A tryptophan sits midway along a helical face of DNA polymerase III subunit beta, among other aromatic side chains and a scattering of charges. The binder that faces it is a three-helix miniprotein of 93 residues.

Target sequence: MREDLDDIVECLRGHEHVEAAWLFGSLAQGRERPGSDLDVAVLGERPLSATDKKQLIERLARVSGRPVDLIDLQATRGPIVGRVLQDGTLLFCDDTVLYAELIKRWWFDQADWLPYRRRILKDRRERWMRS

Starting binder: MSKEERELLKELDEIFYSMREIKDRYSRKVDSGSSDDELLYDMKKLLDLFKQVYKIIKKLFSQNNFESSPFESVIQEMEELIEEFEEVIDELE

Predicted complex (target, then binder):
């Protein structure tokens, strides 16, 4: 696992359009079995092209000997982003601005508190308008 | 990557892990129709954890000693989100 991890990191860090990466899923949680997928998330300034994604998957599969599930966080929204951030392990981060932007976007997309925010701000505006 | 940066990134991972448990609990309370007071407790804990994330992100930026308008913009937006969340909490209290 540690030696495979070093090879995985080298593969991802060598790609010019990847600035940060995470391991998630069973490998990140130490619950891997023979045949478990390699679940990797990457982040760059722009979405990966289909060619870049295919090349990374092929290289990661060769290095790890596992089926690869690759998530491009720049092109992805929804629950998977939270799963990567909250359950995954950060492999490296070469651009803290991009990481902060991802965290901000994820936090803003949290639906759990947003309905209360909208309701309260609407009520506050209506009180202001009457006074 | 410096030792300090590595430790800050590890701390960030731990905070996100803690957020997962609280978010799961909050979601169950919303689904079950829990009272505003019960929801408020978890909202305060989530806000506190997000403030810790914000502080770590600022430390990572300051260690590079960069003047960077993109990063300053992200930081300002995070501050605005924190303030909006605080307003929501204040209105529920």
């Amino acid at each position: 696992m540690r030696e495979d991890l070093d090879d995985i990191v080298e593969c991802l860090r060598g790609h010019e359009h990847v600035e940060a990466a995470w391991l998630f899923g069973s490998l990140a949680q130490g619950r891997e079995r023979p045949g478990s997928d390699l679940d990797v998330a990457v982040l760059g300034e722009r979405p990966l092209s289909a060619t870049d994604k295919k090349q990374l998957i092929e290289r990661l599969a060769r290095v790890s000997g596992r089926p690869v599930d690759l998530i491009d966080l720049q092109a992805t929204r929804g629950p998977i982003v939270g799963r990567v951030l909250q359950d995954g392990t950060l492999l490296f981060c070469d651009d803290t601005v991009l990481y902060a932007e991802l965290i901000k976007r994820w936090w803003f997309d949290q639906a759990d508190w947003l309905p209360y925010r909208r309701r309260i701000l609407k009520d506050r505006r209506e009180r202001w308008m009457r006074s | 990557m410096s030792k300090e940066e590595r430790e800050l990134l590890k701390e960030l991972d731990e905070i996100f892990y803690s957020m997962r448990e609280i978010k799961d609990r909050y979601s169950r309370k919303v689904d079950s129709g829990s009272s505003d007071d019960e929801l408020l407790y978890d909202m305060k804990k989530l806000l506190d954890l997000f403030k810790q994330v914000y502080k770590i992100i600022k430390k990572l930026f300051s260690q590079n000693n960069f003047e960077s308008s993109p990063f300053e913009s992200v930081i300002q937006e995070m501050e605005e989100l924190i303030e909006e969340f605080e307003e929501v909490i204040d209105e529920l209290e």

Structures and outcomes alike are computed, so every statement about binding is a prediction from a modeled interface rather than a measurement.

That tryptophan is the target's W107, and the binder's F50, L81 and F85 start out against it. Binder helix 1 lies along target residues L85 to L90, while helix 3 runs from target V97 to I120. Every mutation is in the binder, and each variant is compared with the baseline, the best design so far.

## Variant 1

Y17→F, E77→F and E87→F together score far below the starting design. Binder E77, on helix 3, forms a salt bridge with target K104 that phenylalanine cannot make. The other two positions hardly engage the target, so that bridge is the likeliest casualty, though the variant has no reliable pose to confirm it.

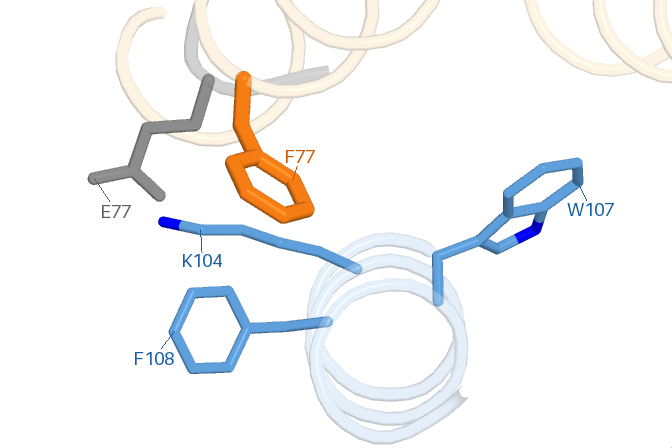
E77→F near target K104, W107 and F108, with the old side chain gray, the new one orange and target residues blue. Dashes in these pictures mark polar contacts in a single prediction; the discussion ignores those that don't recur across predictions.

## Variant 2

With R20→K, V88→Y and L92→M, predicted binding is reduced. Binder R20 lies against target Q86 and pairs with D87; lysine keeps the charge but lacks the broad guanidinium group. Tyrosine also adds bulk where binder V88 meets target Y116 and I120. The pose is uncertain, and either change could be responsible.

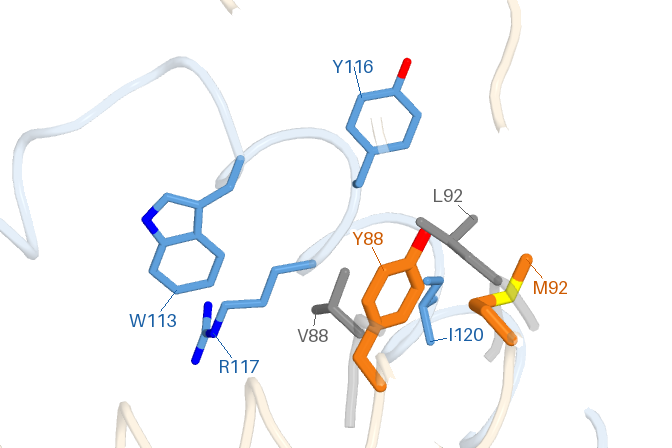
V88→Y and L92→M overlaid on the baseline pose, near target W113, Y116, R117 and I120.

## Variant 3

R20→H alone brings a large predicted loss. Histidine is shorter than arginine and mostly neutral, so it probably cannot sustain the salt bridge from helix 1 to target D87. No dependable pose emerges.

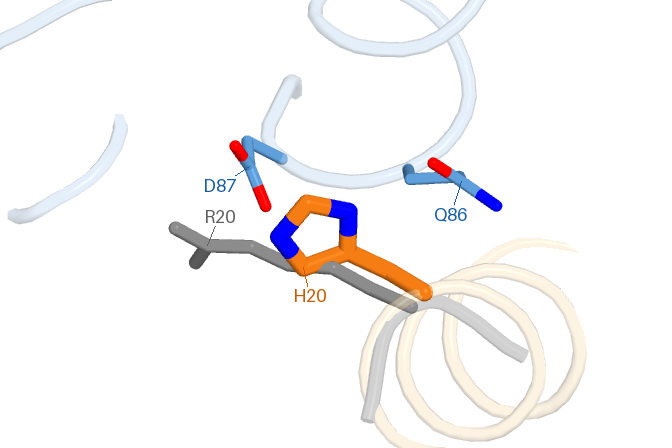
R20→H overlaid on the baseline pose, beside target Q86 and D87.

## Variant 4

The helix 1 combination D13→F, R20→K and Y26→L is predicted to impair binding. Binder D13 hydrogen-bonds to the backbone of target L90, which a phenyl ring cannot do, and Y26 only grazes target Y116. With R20 also replaced and the pose unresolved, the causes cannot be separated.

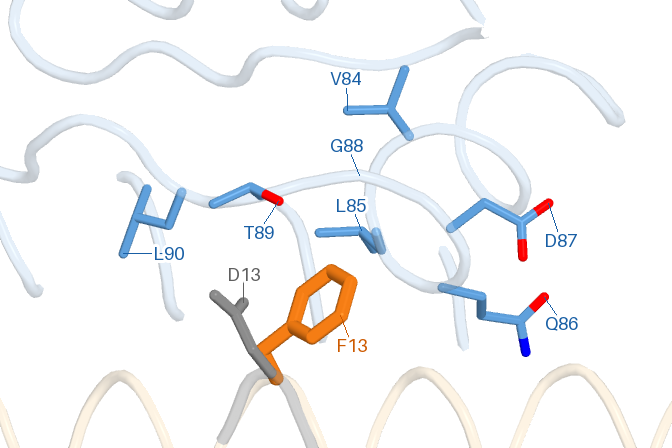
D13→F overlaid on the baseline pose, along target residues V84 to L90.

## Variant 5

Predicted affinity is much lower with V74→K and M78→Y. On helix 3, V74 rests against target A100 and E101, and M78 against K104. Both replacements are larger and may crowd the target helix, although the model cannot place this variant with confidence.

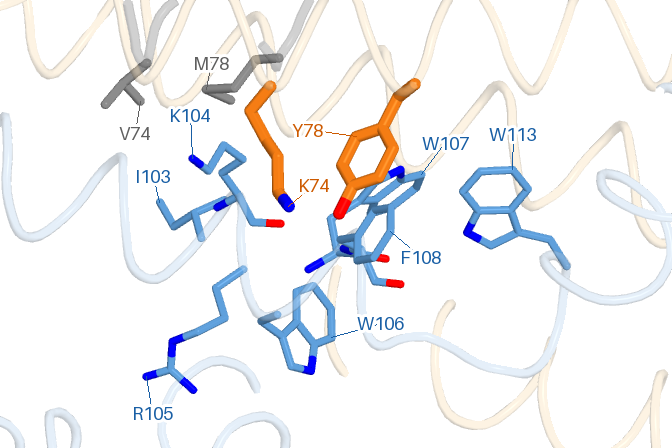
V74→K and M78→Y overlaid on the baseline pose, near target I103, K104, W107 and F108.

## Variant 6

L47→F, F85→Y and E91→T score well below the baseline. Binder F85 packs against target W107, L47 brushes it, and E91 has no lasting contact. Extra bulk and a hydroxyl may fit poorly around the indole, but there is no trustworthy pose to check.

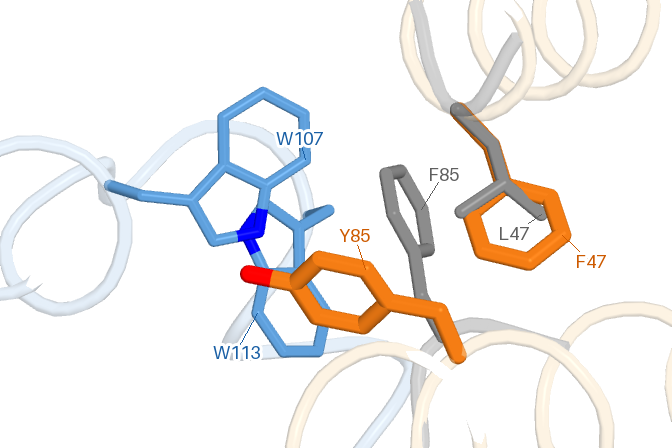
L47→F and F85→Y overlaid on the baseline pose, near target W107 and W113.

## Variant 7

Pairing Y26→N with V74→I gives a predicted loss. Isoleucine adds just a methylene opposite target A100 and E101, while asparagine removes the ring near target Y116. The pose is uncertain, and the contacts offer no clear explanation.

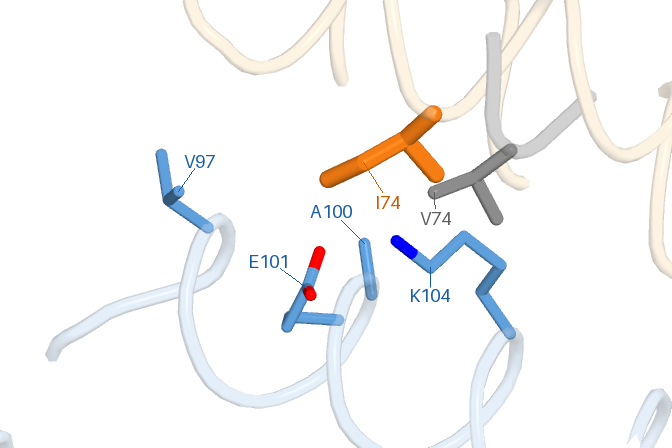
V74→I beside target V97, A100, E101 and K104.

## Variant 8

F50→Y is predicted to improve binding greatly, and it becomes the baseline. The ring on helix 2 still packs against target W107, and its new hydroxyl hydrogen-bonds to target D112. Tyrosine seems suited to a spot where an aromatic surface adjoins a carboxylate.

The neighbors adjust too. Binder K23 gains a salt bridge to target D112, V53 moves from target I103 to W107, and F85 gives up its contact with W107.

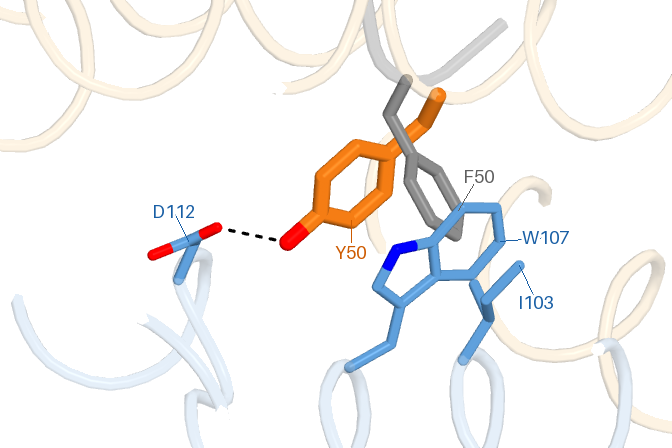
F50→Y with target I103, W107 and D112.

## Variant 9

F66→L with M78→Q scores far below the new baseline. Binder M78 now nestles among target A100, I103, K104 and W107, a largely nonpolar patch that probably suits a thioether better than an amide. The loop residue F66 also loses the ring that lay on target V97. Without a reliable pose, both remain suspects.

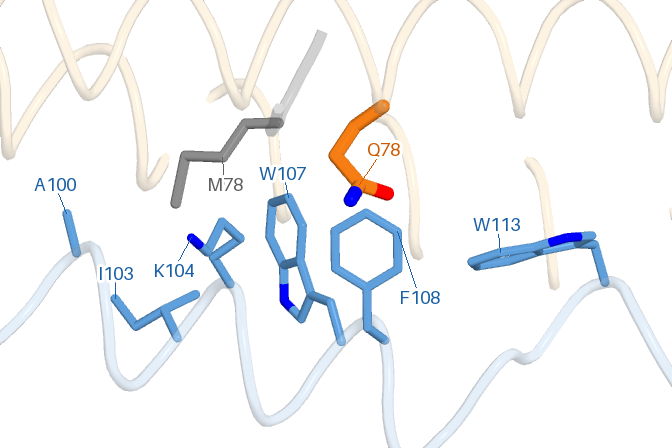
M78→Q overlaid on the baseline pose, among target A100, I103, K104 and W107.

## Variant 10

Predicted binding is improved by V53→S, P70→R and V88→T, and all three are carried forward. Binder P70 has no stable contact, whereas arginine at this point in helix 3 lies on target V97 and forms a salt bridge with E101. Binder S53 stays against target W107, and T88 keeps target W113 while exchanging Y116 for R117.

Elsewhere, binder D36 gains a salt bridge to target R124, though M19 slips off W106. The arginine is an appealing explanation, but it is not tested alone.

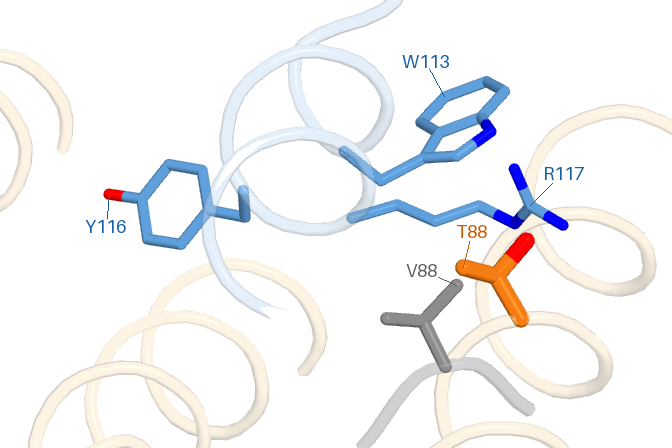
V88→T beside target W113, Y116 and R117.

## Variant 11

Y50→I and L92→H produce a large predicted loss. Isoleucine offers neither a ring for target W107 nor a hydroxyl for D112. Binder L92, by now lying against target R117, I120 and L121, becomes a more polar ring. Either could hurt, and the pose is unresolved.

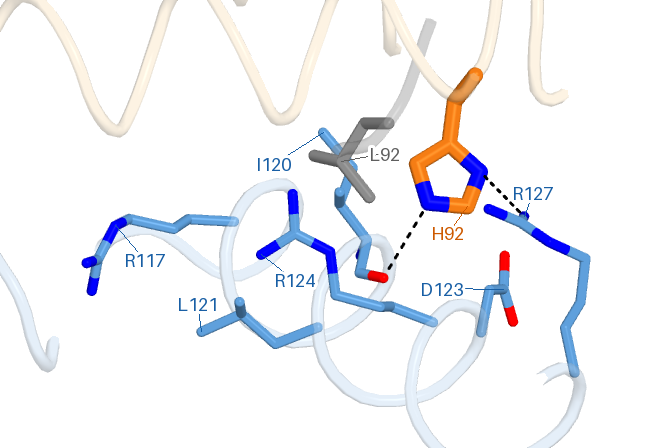
L92→H near target R117, I120, L121 and R124.

## Variant 12

With Y50→F and Y54→N on helix 2, predicted affinity is much lower. Phenylalanine keeps the packing on target W107 but loses the hydrogen bond to D112, and position 54 loses its faint contact with W107. The binder shifts, with Y26 and V30 leaving target Y116 and R119. This fits the hydroxyl's value in variant 8, although Y54→N may contribute.

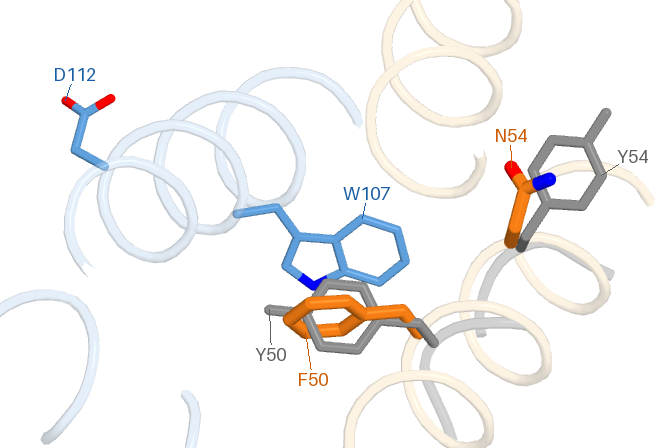
Y50→F and Y54→N beside target W107 and D112.

## Variant 13

L12→K, D36→P and V74→T score below the baseline. Proline on helix 2 removes the aspartate's salt bridges to target R124 and R127, along with its awkward proximity to D123. Binder K12 trades packing on target Y99 for hydrogen bonds to that residue and the L85 backbone, and T74 moves from target A100 and E101 to K104. The new contacts apparently do not repay those lost.

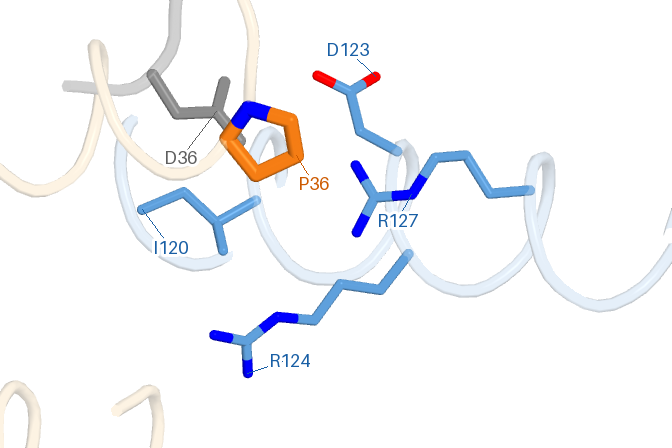
D36→P near target I120, D123, R124 and R127.

## Variant 14

On its own, E77→R is predicted to impair binding severely. The glutamate packs against target K104 and F108 and pairs with the lysine's charge. Arginine would turn that attraction into repulsion, a plausible cause even though no reliable pose is found.

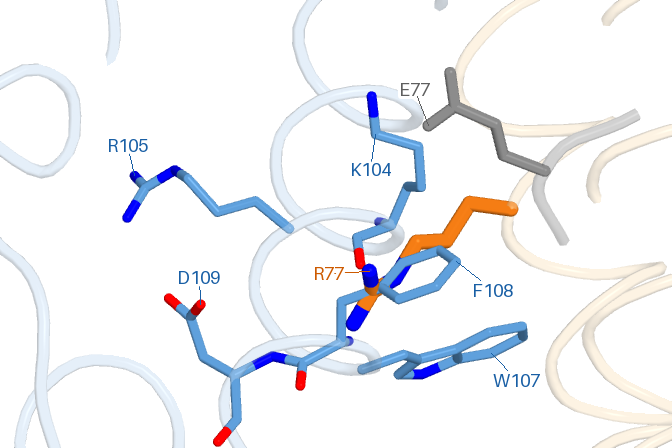
E77→R overlaid on the baseline pose, near target K104, R105 and F108.

## Variant 15

M19→V scores far below the baseline. On helix 1, the methionine only skims target Q86, W106 and W107, and valine only skims Q86 and D112. Such light contacts do not account for the size of the loss; valine's shorter reach or lower helix propensity might.

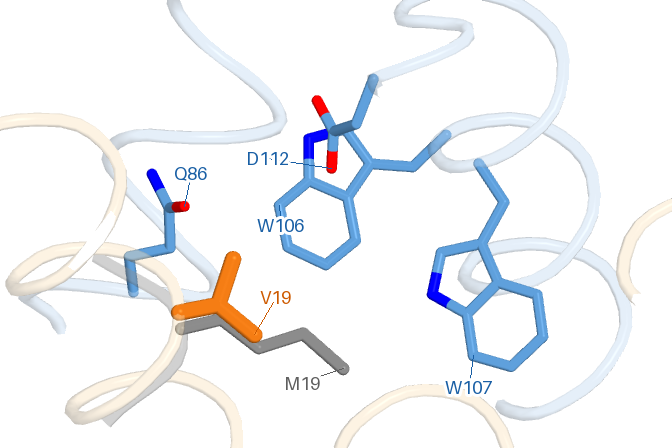
M19→V with target Q86, W106, W107 and D112.

## Variant 16

Y17→R with L81→I yields a predicted gain, and the pair joins the baseline. Where the tyrosine on helix 1 merely brushes target Q86, arginine reaches the backbone of target G88 with a hydrogen bond. Binder I81 keeps the leucine's partners, target W107, F108 and W113. Binder M19 also regains target W106, and E84 settles on W113. Either mutation could be behind the gain.

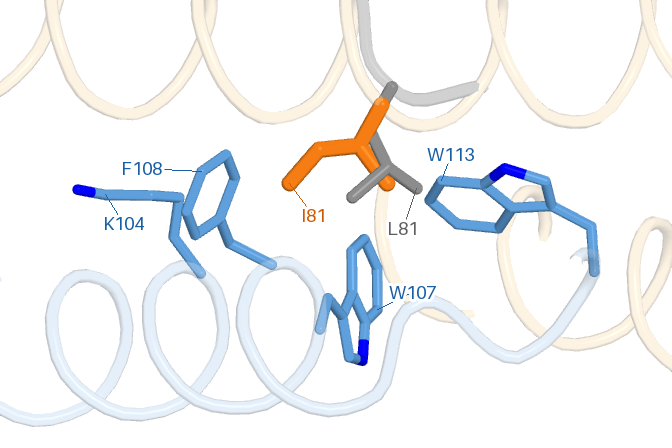
L81→I among target K104, W107, F108 and W113.

## Variant 17

Predicted binding is sharply reduced by M43→F, Y50→L and E77→D. A rigid ring replaces the flexible methionine against target W113 and Y116, leucine cannot hydrogen-bond to target D112, and aspartate has less reach toward target K104. Each is a plausible cost, and the pose is too uncertain to choose among them.

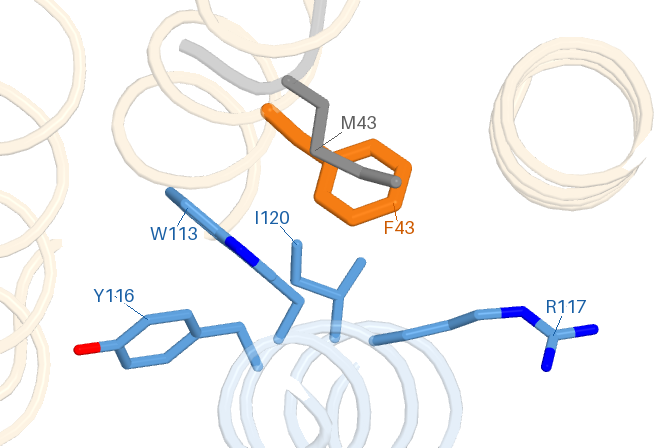
M43→F near target W113, Y116, R117 and I120.

## Variant 18

R70→V and F85→Y, both on helix 3, bring a large predicted loss. Valine still touches target E101, but the salt bridge and the packing on V97 are gone. Tyrosine lies on target W113 as phenylalanine does, while binder Y26 loses its hold on target P115. The missing bridge is a likely cause, though F85→Y also appears in the low-scoring variant 6.

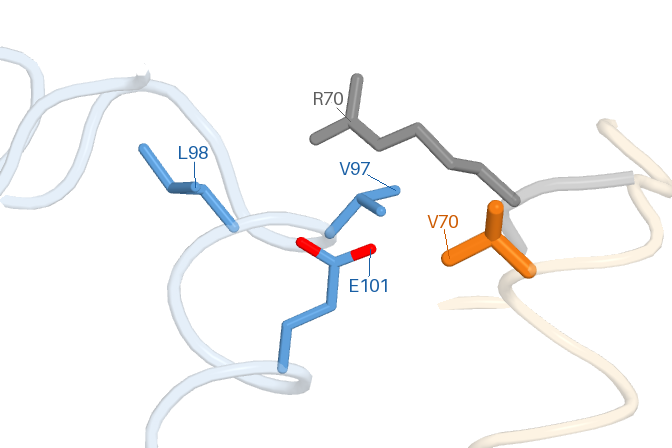
R70→V beside target V97, L98 and E101.

## Variant 19

L9→D, D36→E and I82→L score far below the baseline. Binder E36 keeps the salt bridges to target R124 and R127, and L82 packs on target W107. On helix 1, however, D9 loses target Y99 and puts a charge against L90, while binder D13 loses its hydrogen bond to the L90 backbone. That mismatch looks the most damaging, though it is not isolated.

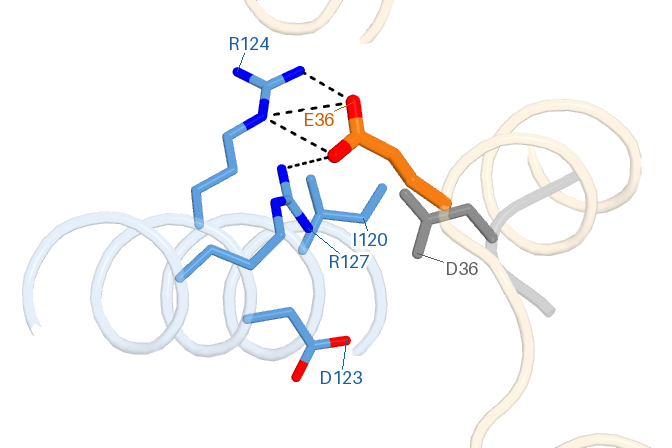
D36→E near target I120, D123, R124 and R127.

## What the target favors

The best design is variant 16, carrying Y17→R, F50→Y, V53→S, P70→R, L81→I and V88→T. Its predicted affinity is much higher than that of the starting design, and its interface is modeled with confidence.

Final binder: MSKEERELLKELDEIFRSMREIKDRYSRKVDSGSSDDELLYDMKKLLDLYKQSYKIIKKLFSQNNFESSRFESVIQEMEEIIEEFEETIDELE

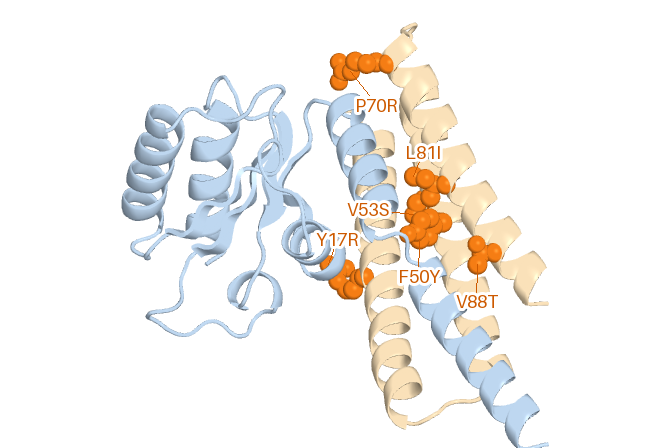
The final complex, with the target pale blue, the binder pale orange and the mutated side chains as orange spheres.

The predictions favor a nonpolar center with well-matched charges around it. The clearest preference is for tyrosine at binder position 50, with its ring on target W107 and its hydroxyl on D112. Single mutations also support keeping arginine at 20 for target D87, glutamate at 77 for target K104, and methionine at 19 beside target W106.

The evidence from combined mutations is less direct. It favors binder R70 opposite target E101, an acid at 36 for target R124 and R127, and D13 and R17 along the target backbone at L90 and G88. It also points to nonpolar side chains at binder positions 9 and 12 for target Y99, at 78 and 81 around target W107, and at 92 for target I120 and L121.

The changes to avoid, by these predictions, are removing the hydroxyl at binder position 50, breaking or reversing the salt bridges, and putting polar groups on the hydrophobic patches. Added bulk at binder positions 74, 78, 85 and 88 also appears only in variants predicted to bind less well.